Designing a minibinder against a kinesin light chain

The target was kinesin light chain from Rotaria sordida, possibly a single domain of it.

Target sequence: MDEYSKALEFYEKDLEITTKALPSNHPSLATSYNNIASTYKDINDYSKALEFYDKALKIREKALPLNHPDLAVSYNNMGTVHFSMGDYSTALEYSKNGFGIIKQVLPPNHPDLAITVSAKNSRTLKNSFSKFRNL

Starting minibinder: MISKKKKNEKIKFAFALALALFNPDMDEEKIEEYAEKALEKFNEKYGDDDDDIVLTFKSEEELLDFI

Structure prediction before any mutation:
């Protein structure tokens, strides 16, 4: 069993426990969806990644103020997957939403407002705009 | 493994995205022009198949200075 299958097994069990223990809009449920989505993204299952990132985003949109950093993370996650799929106009719209939030809450010249362009000499390219995420 | 054309398309769009994020008022034609110039500069400077290239820009001004 590879590391991704083990991670999905763990996160799916975590999700089962969380959904039984917590209301449907609880922040921990959004975290569970986010972890599942991230694993699907890492194995290039973008359809599943979008499904679970969207579930996390929907919870956070209902539960959090419009300028909350976790909401910016969810927008960035959607943008990252759309960028990987080559859906560049949708990626731009999500990234504008996420970056707009962190610009409001971070001081000018904060390192997380820097944007990274990277190219690996490997088979996988990554866009590093996620570096504007609040950590 | 991706093709060189597909790699260039992704790099160009990464520059286009950075321009759009730093300056939300920049029109699409200008973004495309600057992103293409940035890709040409990137390939001129790093196109010799270096292992990993990471460029970080703190502002629109830094990005335009690269171009």
């Amino acid at each position: 069993m590879d590391e991704y299958s083990k991670a999905l097994e763990f996160y799916e069990k975590d999700l089962e426990i969380t959904t039984k223990a917590l209301p449907s809009n609880h922040p921990s449920l959004a975290t569970s969806y986010n972890n599942i989505a991230s694993t699907y993204k890492d194995i290039n299952d973008y359809s599943k990644a979008l499904e679970f990132y969207d579930k996390a985003l929907k919870i956070r949109e209902k539960a959090l103020p419009l300028n909350h950093p976790d909401l910016a993370v969810s927008y960035n996650n959607m943008g990252t997957v759309h960028f990987s799929m080559g859906d560049y106009s949708t990626a731009l719209e999500y990234s504008k939403n996420g970056f707009g939030i962190i610009k409001q809450v971070l001081p000018p010249n904060h390192p997380d407002l820097a944007i990274t362009v990277s190219a690996k000499n490997s088979r996988t390219l990554k866009n590093s705009f996620s570096k504007f995420r609040n950590l | 493994m991706i093709s060189k054309k597909k790699k260039n398309e992704k790099i160009k769009f990464a520059f286009a995205l950075a321009l759009a994020l730093f300056n939300p008022d920049m029109d699409e034609e200008k973004i495309e022009e600057y992103a293409e110039k940035a890709l040409e500069k990137f390939n001129e400077k790093y196109g010799d198949d270096d292992d990993d290239i990471v460029l970080t820009f703190k502002s629109e001004e830094e990005l335009l200075d690269f171009i």

All structures and binding outcomes described here were computed, not measured.

1. A18E and F42L together were predicted to be strongly deleterious. In the starting binder, Ala18 lay against target Ile115 and Phe42 against target Ala119. The new design had no reliable bound pose. A charge beside hydrophobic Ile115 may have been costly, though the smaller side chain at 42 could also have contributed.

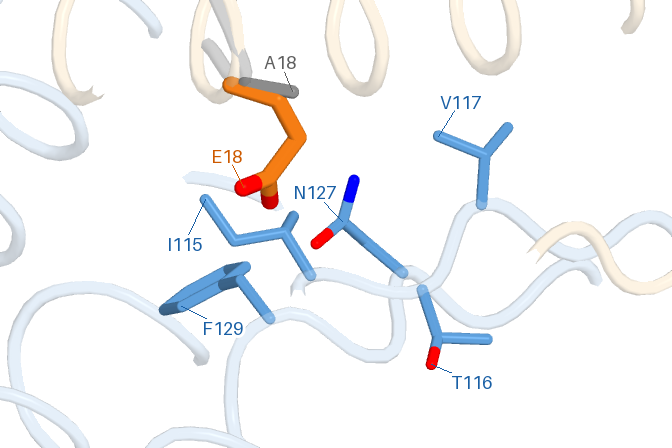
A18E, laid onto the earlier pose, near target Ile115 and Val117, with the old side chain gray, the new one orange and target residues blue. Each close-up shows one of several predicted models, with close polar atoms joined by dashes; the text counts only contacts that most of the models share.

2. With E9F and L55S, the modelled interaction became much weaker. Binder Glu9 had rested on target Tyr88, while Leu55, in the binder's strand, formed a backbone hydrogen bond with target Val117. The design could not be placed confidently. Serine retains the backbone groups, so any harm at 55 presumably came from losing hydrophobic support for the strand.

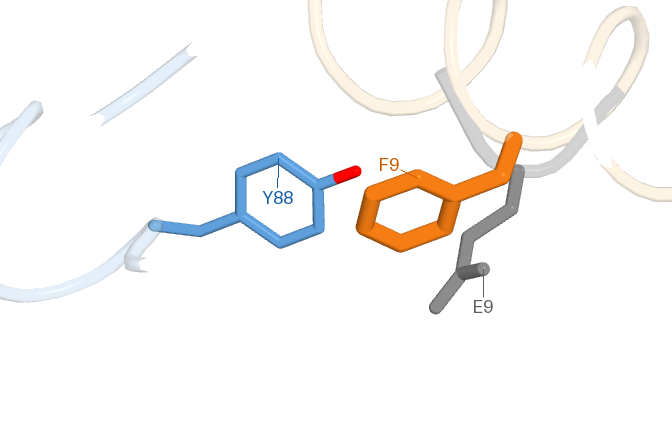
E9F, laid onto the earlier pose, with target Tyr88.

3. The pair K7E and T56H was predicted to be deleterious. Binder position 7 traded packing against target Leu125 for a hydrogen bond to the backbone of target Lys120. His56, like the threonine before it, hydrogen-bonded to target Thr116. The new bond may not have repaid the lost packing, or histidine may have suited the strand less well.

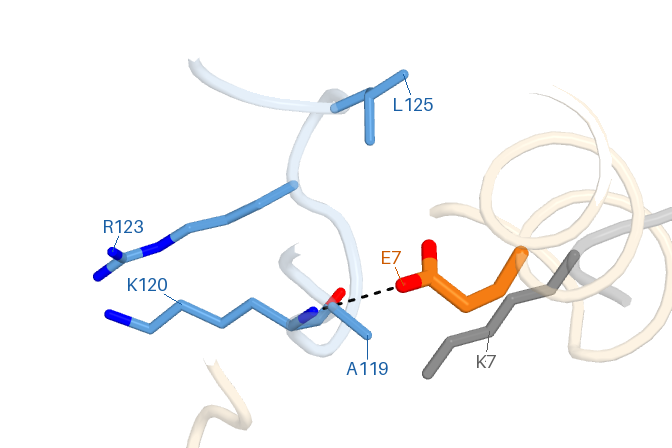
K7E with target Ala119, Lys120, Arg123 and Leu125.

4. Swapping two strand neighbours, V54L and L55Y, greatly weakened the modelled interaction. Binder Val54 had only grazed target Thr116, Val117 and Ser118, and Leu55 had paired with the Val117 backbone. No dependable pose emerged. Since designs with serine and tyrosine at 55 both fared badly, leucine may fit that spot particularly well.

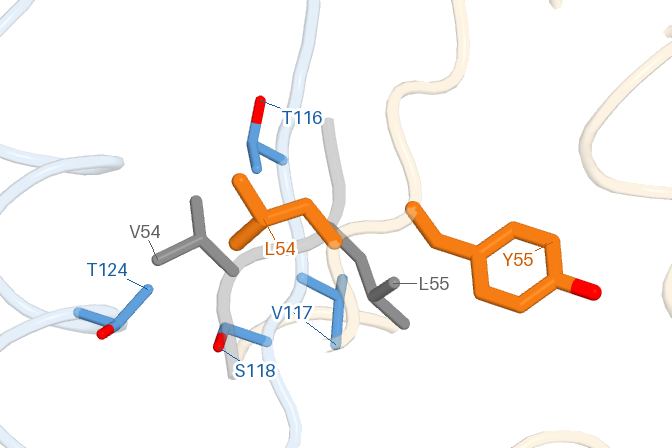
V54L and L55Y with target Thr116, Val117, Ser118 and Thr124.

5. K7R with L17M was predicted to be beneficial, and this design replaced the starting binder as the template for further swaps. Met17, in the binder's first helix, kept leucine's contacts with target Leu92 and Phe129 and also reached Phe83 and Ala91. Arg7 left target Leu125 and only brushed Ala119 and Lys120. Elsewhere, binder Ala14 met target Phe129, and binder Phe22 met target Phe99. Methionine's flexible reach into a hydrophobic patch was the likelier cause, although it was not tested alone.

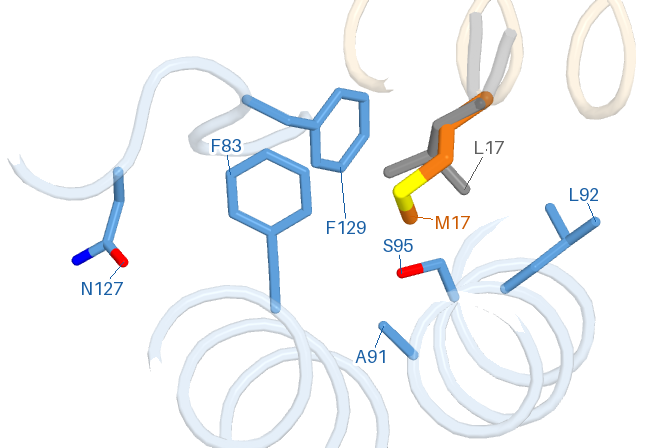
L17M with target Phe83, Ala91, Leu92 and Phe129.

6. Combining K10Q with L55S made the modelled interaction far weaker than the template's. Binder Lys10 had made only glancing contact with target Phe83, Ser84, Tyr88 and Ser128, whereas Leu55 belonged to the strand pairing. The pose was again uncertain. Sharing L55S with design 2 cast suspicion on serine, without clearing the loss of charge at 10.

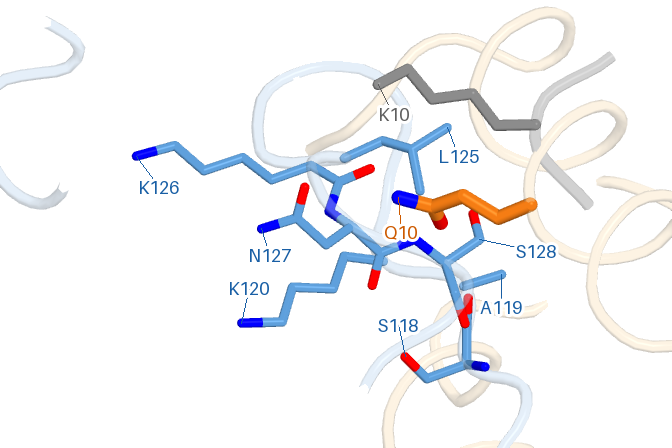
K10Q, laid onto the earlier pose, near target Ala119, Lys120, Leu125 and Ser128.

7. I11T and F57Y were predicted to be highly deleterious as a pair. Binder Ile11 had packed against target Ala119, and Phe57 had bonded to target Ile115 through their backbones. The design yielded no trustworthy pose. Both swaps added a hydroxyl to a nonpolar side chain, which can be costly if it is buried without a partner.

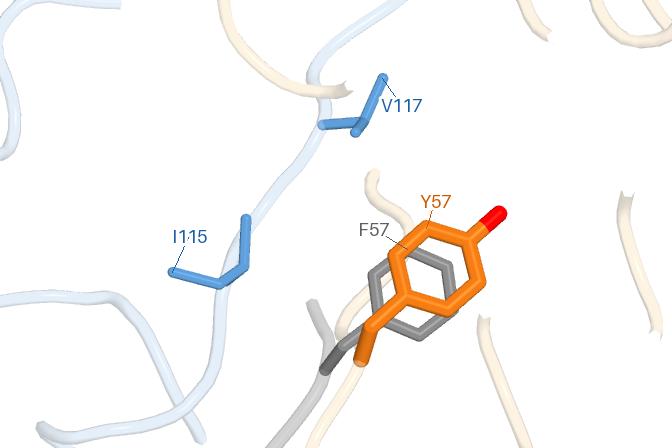
F57Y with target Ile115 and Val117.

8. The modelled interaction weakened with A14G and F22Y. Binder Ala14 had nestled against target Val117 and Phe129, but glycine only skimmed Val117 and Ser128. Tyr22 kept the packing on target Phe99 and Ile115 and added hydrogen bonds to the Leu113 and Ile115 backbones, while binder Lys10 gained contact with target Leu125. Losing alanine's methyl group and helix preference plausibly outweighed these additions.

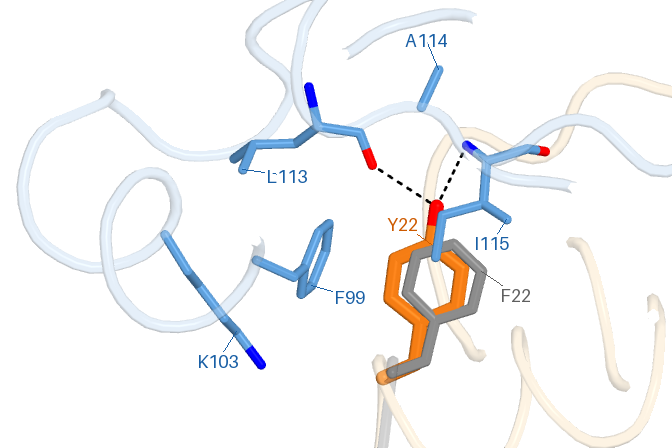
F22Y with target Phe99, Leu113 and Ile115.

9. For A14R with L21Q, the predicted effect was severely deleterious. Binder Leu21 had sat among target Ser95, Lys96, Phe99 and Ile115, and Ala14 against target Val117 and Phe129. No convincing complex was obtained. Both swaps put polar groups into largely hydrophobic surroundings, and arginine added considerable bulk.

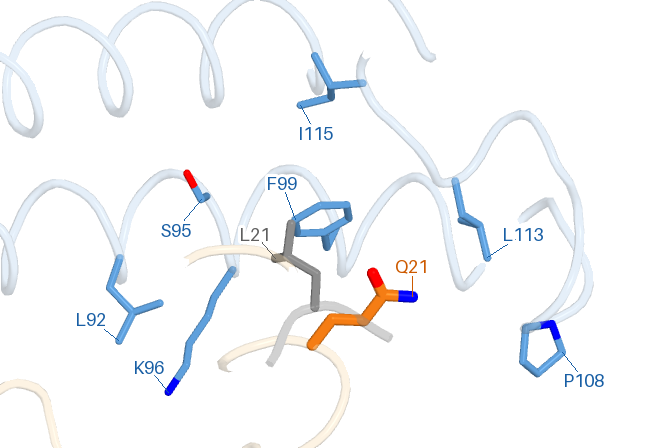
L21Q with target Leu92, Ser95, Lys96, Phe99 and Ile115.

10. A14Y and L21F, at the same binder positions, also left the modelled interaction much weaker. Without a reliable pose, the aromatic rings' contacts could not be read. Taken with design 9, this suggested that shape mattered as well as polarity where the helix met target Val117 and Phe99.

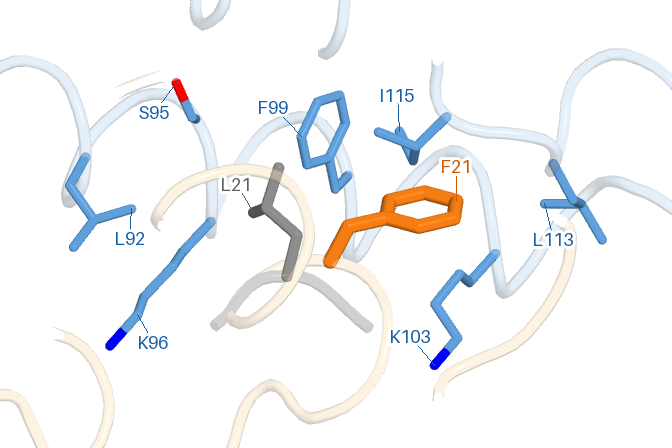
L21F with target Leu92, Ser95, Lys96, Phe99 and Ile115.

11. E9K plus A14V was predicted to be deleterious. Lys9 lost glutamate's contact with target Tyr88. Val14 touched target Phe83 and Val117 but not Phe129, and binder Met17 lost Phe83 and Ala91. New contacts of binder Lys10 with target Leu125, and binder Phe57 with target Val117, evidently did not compensate. Valine's extra bulk may have nudged the helix out of position.

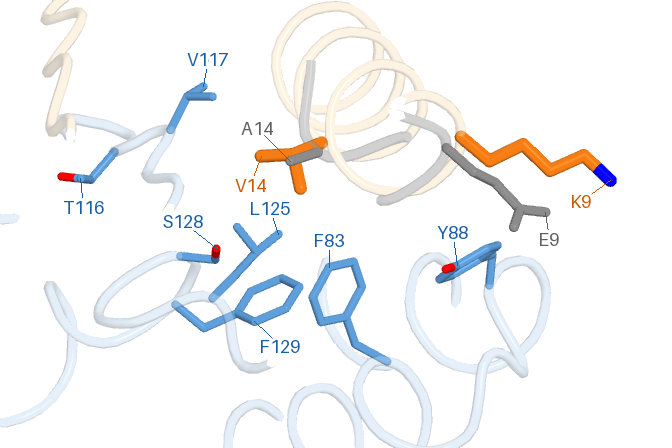
A14V and E9K with target Phe83, Tyr88, Val117 and Phe129.

12. When A14V was paired with F57L, the modelled interaction weakened sharply, and the pose became uncertain. Design 11 had kept a pose with Val14, which pointed to Leu57 or the combination. The ring of binder Phe57 may have steadied the strand where it paired with target Ile115.

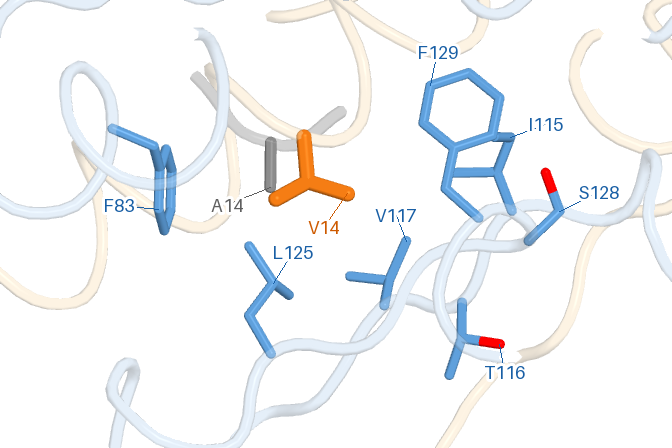
A14V with target Phe83, Ile115, Val117 and Phe129.

13. K10R and F13A strengthened the modelled interaction, giving the next template. Binder Ala13 still packed against target Phe83 and Tyr88, so the large ring was dispensable. Arg10, like lysine, made only light contacts, now extending to target Asn121, Ser122 and Leu125, and binder Ala14 lost target Phe129. The contacts did not clearly explain the gain.

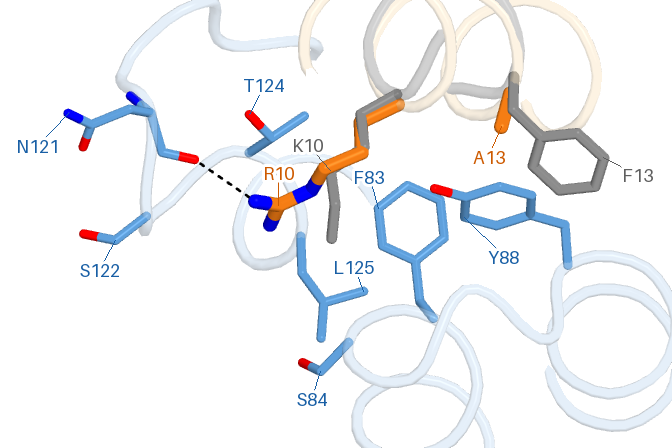
K10R and F13A with target Phe83, Tyr88, Asn121, Ser122 and Leu125.

14. Introducing M1R and M17D was predicted to be deleterious. Binder Met1 had scarcely touched target Asn121, and arginine found no lasting partner. Asp17 retained target Leu92 and Phe129 but lost Phe83 and Ala91. Binder Ala13 also parted from target Tyr88, and binder Ala18 from target Ile115. A short, charged side chain probably suited the hydrophobic patch poorly.

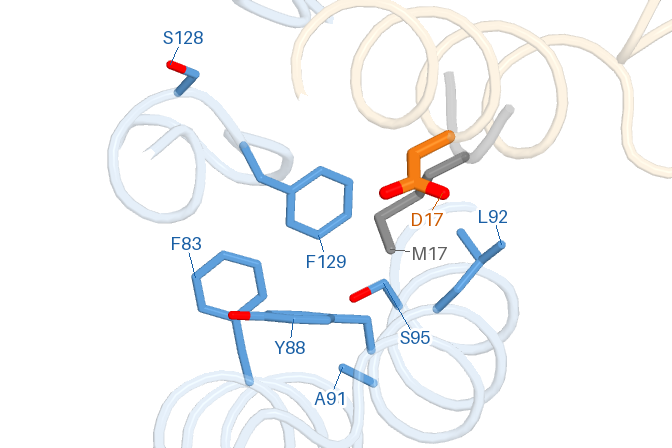
M17D with target Phe83, Tyr88, Ala91, Leu92 and Phe129.

15. With V54E and K58Q, the modelled interaction grew stronger, and both swaps entered the template. Binder Glu54 packed against target Thr116 and Ser118, which valine had only grazed. Gln58, in the loop after the strand, turned lysine's faint contact with target Ala114 into packing and hydrogen-bonded to the backbone of target His110. These polar side chains seemed to complement the polar groups along the strand, and either could have driven the gain.

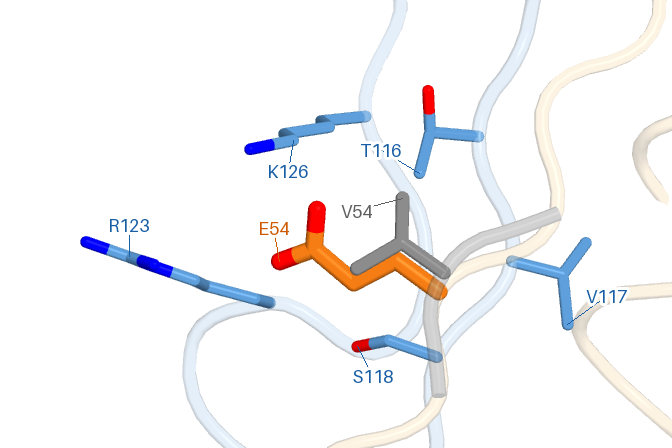
V54E with target Thr116, Val117, Ser118, Arg123 and Lys126.

16. R10Q together with Q58E was predicted to be deleterious. In the current template, binder Arg10 hydrogen-bonded to the backbone of target Ala119, whereas Gln10 merely brushed target Phe83, Ser84 and Tyr88. Glu58 exchanged target His110 and Ala114 for a salt bridge with Arg133. Binder Ala14 regained target Phe129 and binder Asp52 engaged target Lys120 and Asn121, but binder Ala18 lost target Ile115. The new contacts apparently did not make up for those surrendered.

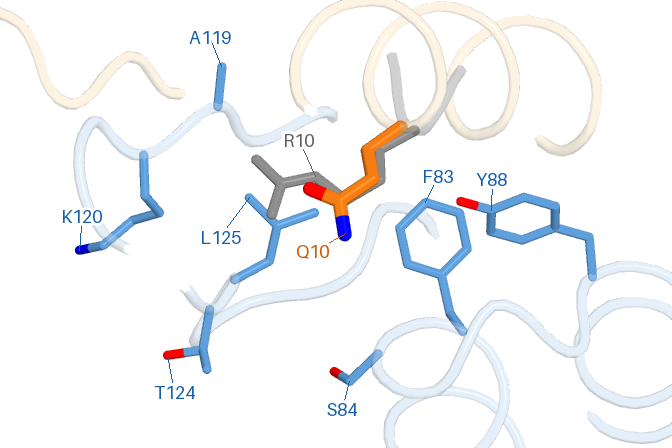
R10Q with target Phe83, Ser84, Tyr88 and Ala119.

Design 15 was the best overall, carrying K7R, K10R, F13A, L17M, V54E and K58Q. It had a confidently modelled interface and was predicted to bind far better than the starting binder.

Final sequence: MISKKKRNERIKAAFAMALALFNPDMDEEKIEEYAEKALEKFNEKYGDDDDDIELTFQSEEELLDFI

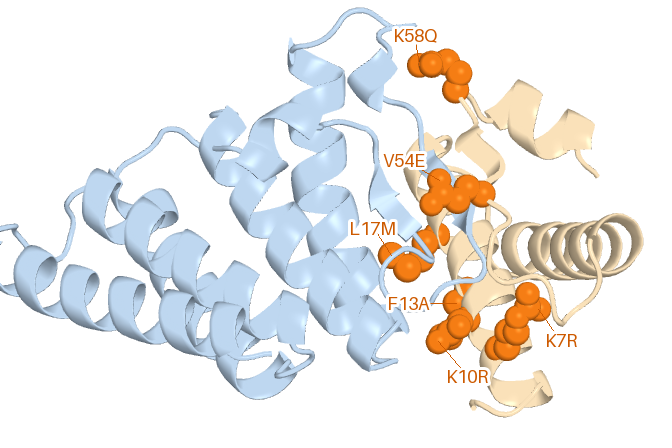
The final complex, with the target pale blue, the binder pale orange and side chains that differ from the start shown as orange spheres.

The predictions favored a binder that laid a helix across the target's hydrophobic surface and paired a strand with it. Because every swap came with a partner, individual preferences remain inferences. On the helix, the favored residues were alanine at 13 against target Phe83 and Tyr88, alanine at 14 and 18 against target Val117 and Ile115, methionine at 17 reaching target Phe83, Ala91 and Leu92, and Leu21 and Phe22 beside target Phe99. Binder Arg10, Ile11 and Phe42 gathered around target Ala119.

Along the strand, binder Ile53, Leu55 and Phe57 made backbone hydrogen bonds to target Ala119, Val117 and Ile115. The favored polar residues were Asp52 for a salt bridge to target Lys120, Glu54 and Thr56 beside target Thr116, and Gln58 for the backbone of target His110. The predictions argued against charge at binder positions 17 and 18, anything larger or smaller than alanine at 14, and replacing Leu21, Leu55 or Phe57, even where a design gained a hydrogen bond elsewhere, as design 8 did.